The starting design is an antibody Fv modelled against 7,8-dihydroneopterin aldolase from Balneolaceae. All structures and binding effects described here come from computation, and none has been measured in a laboratory.

Target sequence: METLNIKGMKFRGFHGVHAHEKKEGNDFEVDVIIDCNLSEAAKKDDLSATIDYVQIEAIAKQVMEGPSVNLIEHLALQLGSKMKEMFALLNEFEVRIRKLNPPIGTETDYTEVRMRWPR

Starting design: VH: EVQLVQSGAEVKKPGESLKISCKGSGYTFTKYIIGWVRQMPGKGLEWMGDINIETSETYYSEKFKVQVTISADKSISTAYLQWSSLKASDTAMYYCARDLQRKILAYGYWGQGTLVTVSS VL: DIVMTQTPLSLSVTPGQPASISCRSSQSLYEYRNKYALHWYLQKPGQSPQLLIYEASNRFEGVPDRFSGSGSGTDFTLKISRVEAEDVGVYYCMQSYTVHDTFGQGTKVEIK

Folding the sequences together gives this model.
């Protein structure tokens, strides 16, 4: 079983619990990792036989640049739910969302949520 | 030098519309928040709302939420405060202010104020 | 909305004497890393407000070192070590902890 990976997608969003996060924003990274059979696309050199990562990026952009939410867990749930709607034949995939330089007590590179489908 | 220059004083009648302006200079206008603060004659400061210039996202005080509209025009580095129908109780000084820097929402820079007088 | 309560509402000070203004919030203003979403402004007679102290204790550029801020949680204090004639005006605290900022009522400082 092969994987299609879209890693390190960078977004600026206004998600978080603090007012300064909601008003001035944070930086985020998103990964999408899909377990899929790529044999037909690879053998035929045929884009229609593989998952269109441009569509995955568009869904991630819609969620990450959408209305403010409090928790990155909620963003991950939204993203994974929209992917399941768009790609009904997807079986297993993982969404990862990182909030960079989070406003917590210790200087921290990021906080990260990882959610897998099916749930 | 960071400057916020507001439009001149206004004398209006109840029921008239009004749009006052706040022009920013000396900095990258789209990187900051512009807030609006009311001061009624002889009274204290009241926060009305603010706007993220880059995104046009606004937050309003509940008191002012349906009474005014906050907007901006990036192309001329100008924020606006607008009434569709003024009341005599809108007579006040109105200040615009810019936040200090990213992640610090203190108002570091203030306009000179626009006096609005609404009387019949 | 967070209610900000200042005391006293009026203060008359002999030149060269200290002054102290209290600001109390209806809930904690603590954000993270000992940062508090509490700021102090001065409005001198006939002028726009000006920032004095941000995040409870940081002096804004150009503010004299006779001004200092302290406090935590819900209780904050602005101190002027030696009041000068130019310090006359109305002092306001403001919270930015929620997306709906609120000011205190103001404290008028006069020279007697």
């Amino acid at each position: 079983m092969e994987t299609l990976n879209i890693k390190g997608m960078k977004f600026r969003g206004f998600h978080g619990v603090h007012a300064h996060e909601k008003k001035e924003g944070n930086d985020f990274e998103v990964d999408v990792i899909i377990d899929c059979n790529l044999s037909e696309a690879a053998k035929k050199d045929d884009l229609s036989a593989t998952i269109d990562y441009v569509q995955i990026e568009a869904i991630a952009k819609q969620v990450m640049e959408g209305p403010s939410v409090n928790l990155i867990e909620h963003l991950a749930l939204q993203l994974g739910s929209k992917m399941k709607e768009m790609f009904a034949l997807l079986n297993e995939f993982e969404v990862r969302i990182r909030k960079l330089n989070p406003p917590i007590g210790t200087e921290t590179d990021y906080t990260e949520v990882r959610m897998r489908w099916p749930r | 030098e960071v400057q916020l220059v507001q439009s001149g004083a206004e004398v209006k009648k109840p029921g008239e519309s009004l749009k006052i302006s706040c022009k920013g200079s000396g900095y990258t206008f789209t990187k900051y928040i512009i807030g609006w603060v009311r001061q009624m004659p002889g009274k204290g400061l009241e926060w009305m709302g603010d706007i993220n210039i880059e995104t046009s996202e606004t937050y309003y005080s509940e008191k002012f939420k349906v009474q005014v509209t906050i907007s901006a025009d990036k192309s001329i580095s100008t924020a606006y405060l607008q009434w569709s129908s003024l009341k005599a109780s809108d007579t006040a000084m109105y200040y615009c202010a810019r936040d200090l820097q990213r992640k610090i929402l203190a108002y570091g820079y203030w306009g000179q104020g626009t006096l609005v007088t609404v009387s019949s | 909305d967070i209610v900000m309560t200042q005391t006293p509402l009026s203060l008359s000070v002999t030149p060269g004497q200290p002054a102290s203004i209290s600001c109390r919030s209806s809930q904690s203003l603590y954000e993270y890393r000992n940062k508090y979403a509490l700021h102090w402004y001065l409005q001198k007679p006939g002028q726009s407000p000006q920032l004095l102290i941000y995040e409870a204790s940081n002096r804004f550029e150009g503010v004299p070192d006779r001004f200092s801020g302290s406090g935590s949680g819900t209780d904050f204090t602005l101190k002027i070590s030696r009041v000068e004639a130019e310090d006359v005006g109305v002092y306001y605290c403001m919270q930015s902890y929620t997306v709906h900022d609120t000011f205190g009522q103001g404290t008028k400082v006069e020279i007697k």

Numbering runs sequentially along each chain, and binder residues are marked heavy or light. The Fv sits over a short target helix, where Lys23 forms salt bridges with heavy Asp50 and light Asp101. Heavy CDR3 lies against target Ala19, His20 and Glu24, while light CDR1 reaches the target loop around Ile104. Each design is made from and compared with the template, the best design so far, which at first is the starting design.

## Design 1: heavy Ile33Trp, light Arg33Ile

In the variant with heavy Ile33Trp and light Arg33Ile, predicted recognition of the target is poorer than in the template. Heavy Ile33 originally rests against target Lys23 and Glu24, and light Arg33 hydrogen-bonds to the backbone of target Pro102, Ile104, Gly105 and Thr106. The variant cannot be placed reliably on the target, so its contacts are unknown, and neither mutation can be singled out.

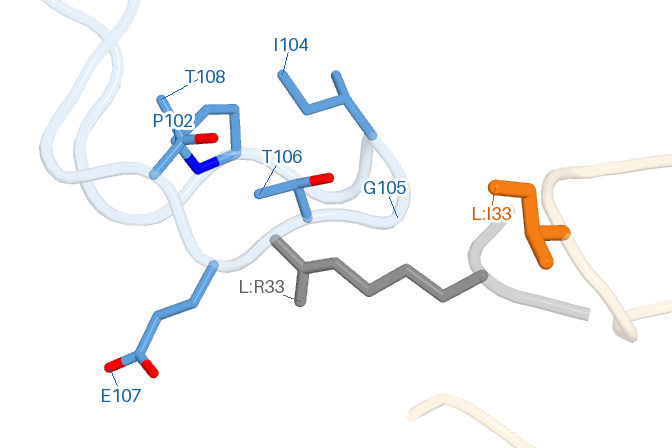
Light Arg33Ile near target Pro102 and Ile104 to Thr108, with the old side chain gray, the new one orange and target residues blue. Dashes in these pictures mark polar contacts in a single prediction; some don't hold up in repeat predictions, and the text doesn't count them.

## Design 2: heavy Ile104Val

The computed effect of heavy Ile104Val on binding is neutral, and the template stays. Both side chains only graze target Glu24, so the missing methyl group probably has little to do at the interface.

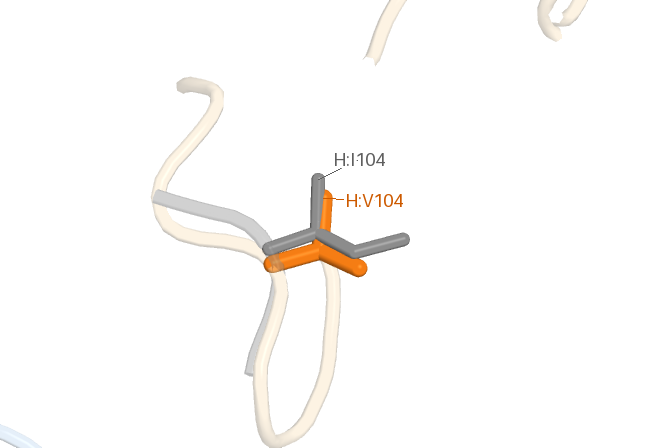
Heavy Ile104Val, with no target residue near enough to draw.

## Design 3: light Arg33Asn

Under light Arg33Asn, predicted affinity hardly moves, and the mutation is not kept. Arginine's spread of contacts along the target loop shrinks to packing and a backbone hydrogen bond at Gly105, while light Tyr32 gains contact with target His18. The long arginine appears replaceable, despite all that it touches.

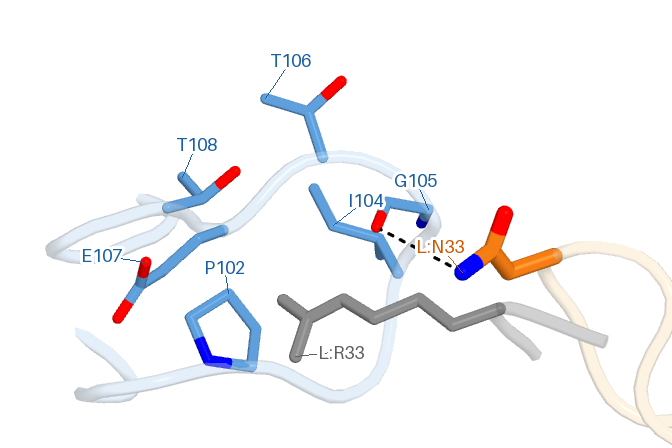
Light Arg33Asn beside target Pro102 and Ile104 to Thr108.

## Design 4: heavy Arg102Pro

The modelled hold of heavy Arg102Pro is neither firmer nor looser than that of the template, which stays. Arginine forms a salt bridge with target Asp27 but also sits near the positive target Arg12, whereas proline merely brushes target Glu24. Losing an attraction and a repulsion together may even out.

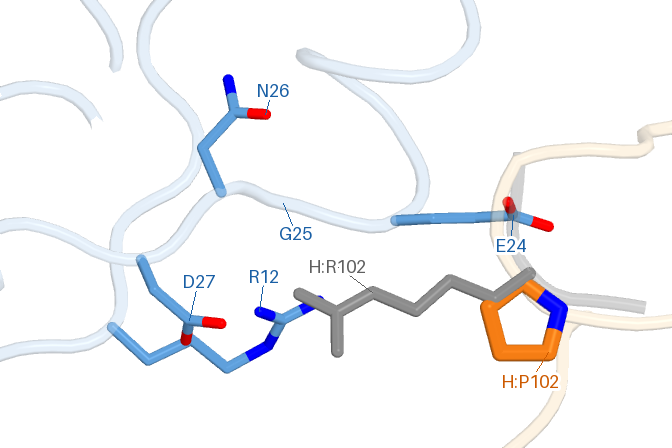
Heavy Arg102Pro with target Arg12 and Glu24 to Asp27.

## Design 5: heavy Asn52Asp, heavy Asp99Lys

With heavy Asn52Asp and heavy Asp99Lys in place, the binder is predicted to bind far more loosely. In the template, heavy Asn52 hydrogen-bonds to the backbone of target Lys23, and heavy Asp99 lies near the like-charged target Glu24. Lysine might seem a natural partner for that glutamate, while aspartate lacks asparagine's hydrogen-bond donor. No dependable pose emerges to test either idea, and both mutations are dropped.

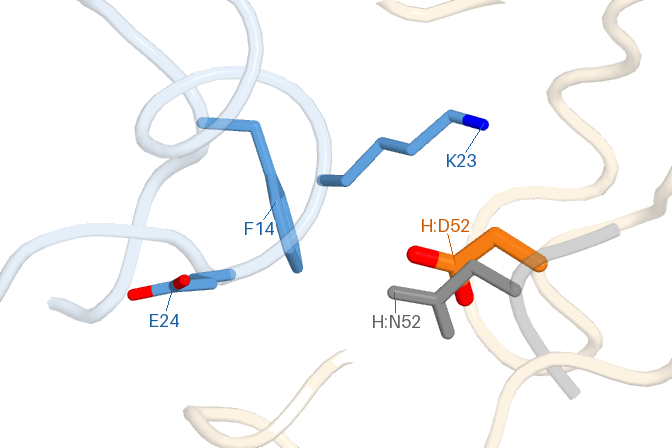
Heavy Asn52Asp with target Phe14, Lys23 and Glu24.

## Design 6: heavy Glu54Asp

The heavy Glu54Asp variant's affinity is expected to stay level with the template, which is retained. The shorter acid loses the salt bridge to target Arg12, and light Arg33 gives up some contact with target Ile104 and Gly105. That salt bridge seems to contribute little.

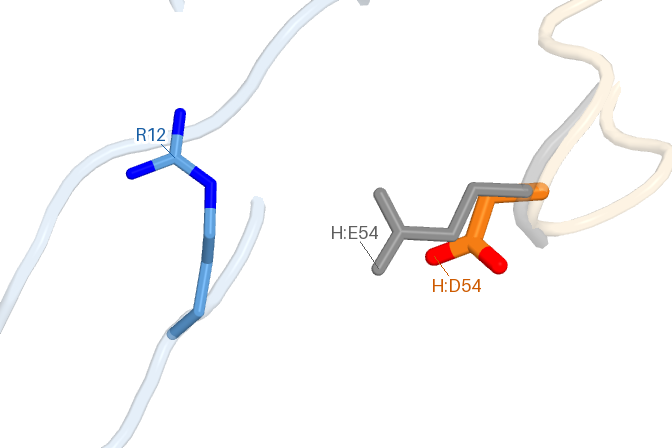
Heavy Glu54Asp and target Arg12.

## Design 7: heavy Glu57Arg

In the heavy Glu57Arg variant, predicted recognition of the target improves, and this design becomes the template. Glutamate has no lasting target contact, but arginine lies against target Phe14. Its long chain and flat, positive tip suit an aromatic ring, which plausibly outweighs the contact lost between heavy Ile33 and target Glu24.

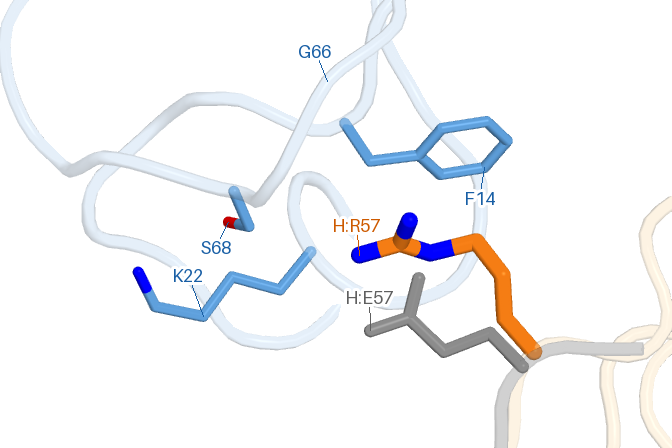
Heavy Glu57Arg with target Phe14, Lys22, Gly66 and Ser68.

## Design 8: light Tyr32Leu

The effect of light Tyr32Leu on computed binding is a reduction, so tyrosine stays. Its ring rests on target Pro103 and Ile104. Leucine touches target His18 and Ile104 but leaves Pro103, and light Arg33 loses its hydrogen bond to the target Thr106 backbone. A broad ring may fit this surface better than a branched chain.

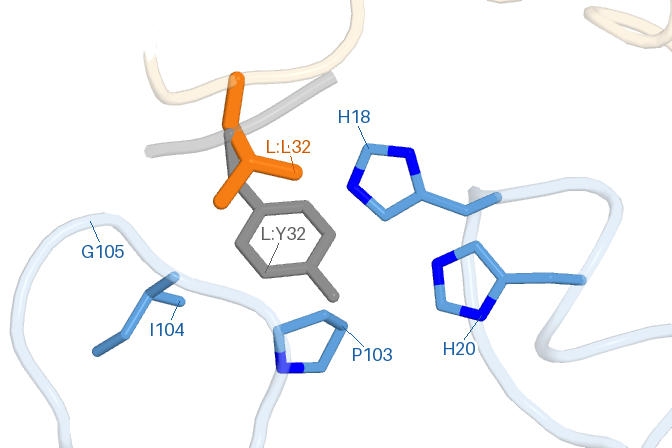
Light Tyr32Leu among target His18, His20, Pro103, Ile104 and Gly105.

## Design 9: light Tyr32His

Under light Tyr32His, modelled affinity moves downward, and the template is unchanged. Histidine meets target Pro103 and Ile104 just as tyrosine does, so the contacts do not explain the loss. Taken with leucine, it suggests a preference for tyrosine's larger aromatic side chain.

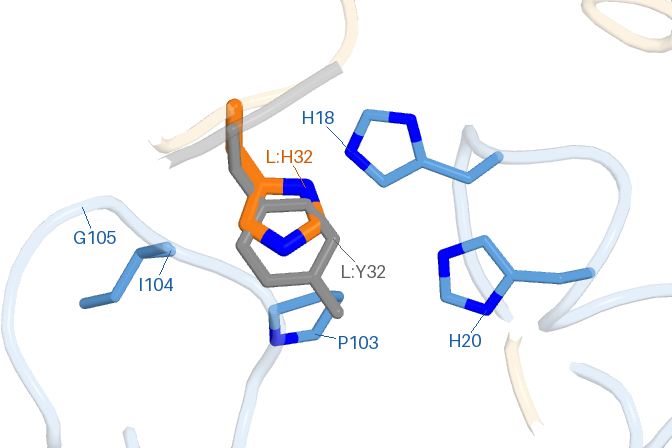
Light Tyr32His among target His18, His20, Pro103, Ile104 and Gly105.

## Design 10: heavy Asp99Gln, heavy Tyr107Phe

Judged against the template, the variant with heavy Asp99Gln and heavy Tyr107Phe has a firmer predicted hold. Neutral glutamine replaces a like charge beside target Glu24 with a hydrogen bond to it. Heavy Arg102 now packs against that glutamate and forms a salt bridge with it, and heavy Arg57 bonds to the target Lys22 backbone. Contacts from heavy Leu105 to target Glu24 and from light Arg33 to target Thr106 lapse.

Heavy position 107 has no steady target contact in either form, so relief of repulsion is a plausible explanation, although neither mutation is tested alone. Both join heavy Glu57Arg in the template.

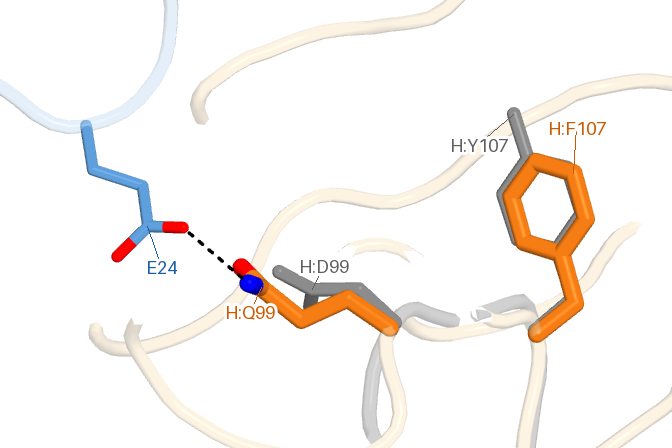
Heavy Asp99Gln and heavy Tyr107Phe, shown with target Glu24.

## Design 11: heavy Arg57Met, light Ser96Tyr

Once heavy Arg57Met and light Ser96Tyr are introduced, the binder is expected to bind more loosely. Methionine keeps contact with target Phe14 and adds Lys23, but loses the hydrogen bond to the Lys22 backbone. Where serine only skims target Ala19, tyrosine hydrogen-bonds to target Lys23, and heavy Leu105 loses its packing on that lysine. Either mutation could be responsible, and neither is kept.

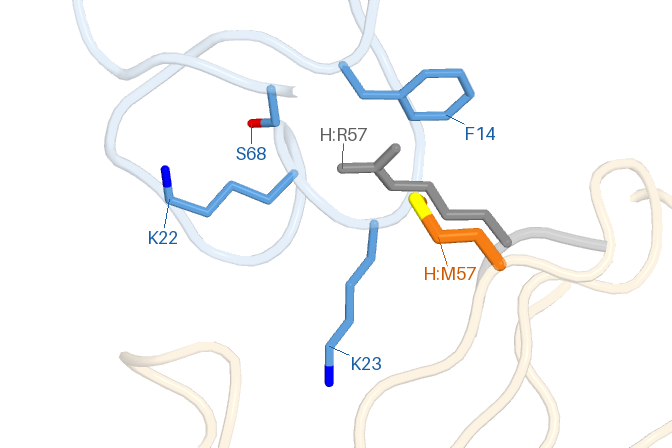
Heavy Arg57Met with target Phe14, Lys22, Lys23 and Ser68.

## Design 12: light Ser96Thr

The light Ser96Thr variant's predicted affinity stays about level, leaving the template as it is. Threonine, like serine, scarcely reaches target Ala19, so its extra methyl group seems to add nothing.

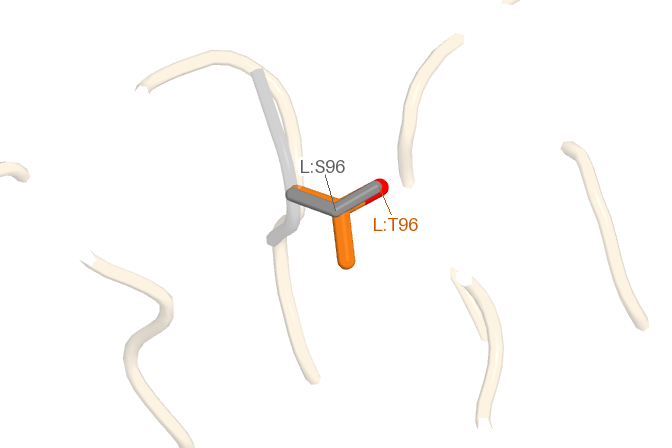
Light Ser96Thr, with no target residue within drawing range.

## Design 13: heavy Arg57Tyr, light Glu31Arg

With heavy Arg57Tyr and light Glu31Arg, computed recognition of the target is far poorer than in the template. Tyrosine retains neither of arginine's contacts with target Phe14 and Lys22. Light position 31 leaves target His18 to engage His20 and form a salt bridge with Glu24.

Other contacts rearrange too: heavy Gln99 loses its hydrogen bond to target Glu24, and heavy Asn52 its bond to the target Lys23 backbone. A new salt bridge can thus accompany a large overall loss. The mutations' effects cannot be separated, and both are discarded.

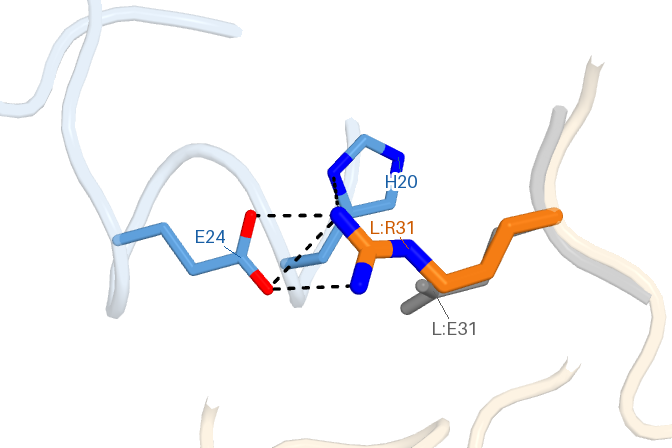
Light Glu31Arg with target His20 and Glu24, the old binder laid onto the new pose.

## Design 14: heavy Asp50Ala

The predicted effect of heavy Asp50Ala on binding is a large reduction, so aspartate stays. Alanine gives up both the packing and the salt bridge with target Lys23, and heavy Arg57 loses its bond to the target Lys22 backbone. Because this mutation comes alone, it points to this charge pair as an anchor of the interface.

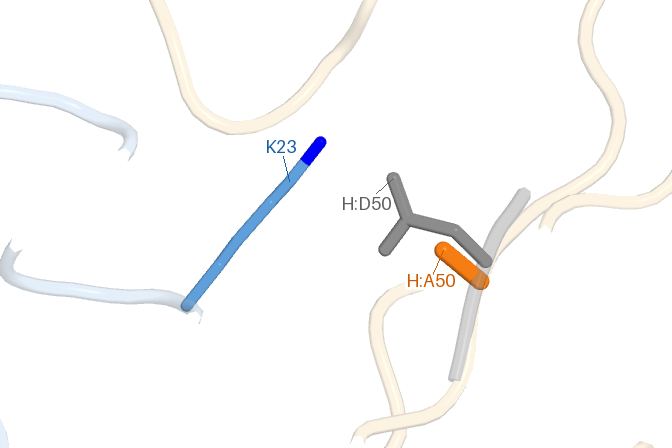
Heavy Asp50Ala and target Lys23.

## Design 15: heavy Leu105Gln

Under heavy Leu105Gln, computed affinity is essentially unmoved, and the template keeps leucine. Leucine lies against target Ala19, His20 and Lys23, whereas glutamine keeps His20 and hydrogen-bonds to Glu24. Light Arg33 regains its bond to the target Thr106 backbone, and heavy Arg102 loses packing on target Glu24. The polar gains may offset the lost packing.

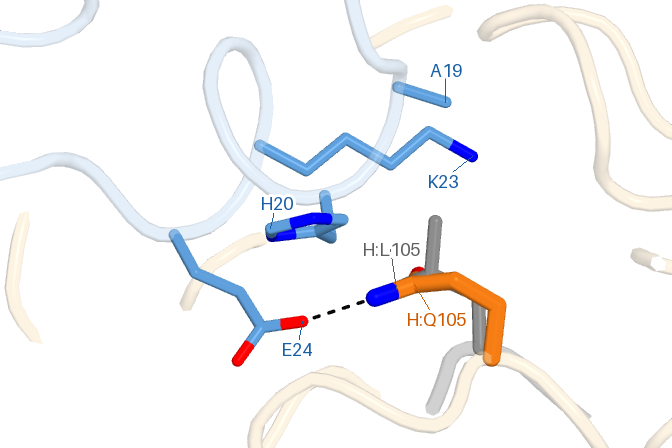
Heavy Leu105Gln with target Ala19, His20, Lys23 and Glu24.

## What this target wants

Design 10 ranks highest, carrying heavy Glu57Arg, Asp99Gln and Tyr107Phe. Its predicted binding is far better than that of the starting design, and its interface is modelled with moderate confidence.

Final design: VH: EVQLVQSGAEVKKPGESLKISCKGSGYTFTKYIIGWVRQMPGKGLEWMGDINIETSRTYYSEKFKVQVTISADKSISTAYLQWSSLKASDTAMYYCARQLQRKILAFGYWGQGTLVTVSS VL: DIVMTQTPLSLSVTPGQPASISCRSSQSLYEYRNKYALHWYLQKPGQSPQLLIYEASNRFEGVPDRFSGSGSGTDFTLKISRVEAEDVGVYYCMQSYTVHDTFGQGTKVEIK

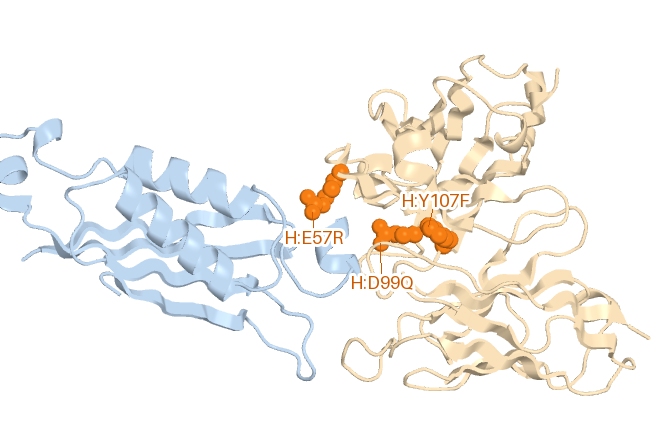
The whole final complex, with the target pale blue, the binder pale orange and the side chains that differ from the start as orange spheres.

The predictions favor a binder built around target Lys23 and Glu24. The lysine calls for an acid at heavy 50, accompanied in the model by light Asp101, which is never varied. Near the glutamate they favor a neutral hydrogen-bond donor, glutamine, at heavy 99, though it is seen only alongside heavy Phe107. On the flanks, they favor arginine at heavy 57 against target Phe14 and tyrosine at light 32 against target Pro103 and Ile104.

Heavy 54, 102, 104 and 105 and light 33 and 96 each tolerate the single mutation tried there. The predictions argue against replacing heavy Asp50 with alanine, shrinking light Tyr32 to leucine or histidine, and the paired mutations that remove heavy Ile33, Asn52 or Arg57.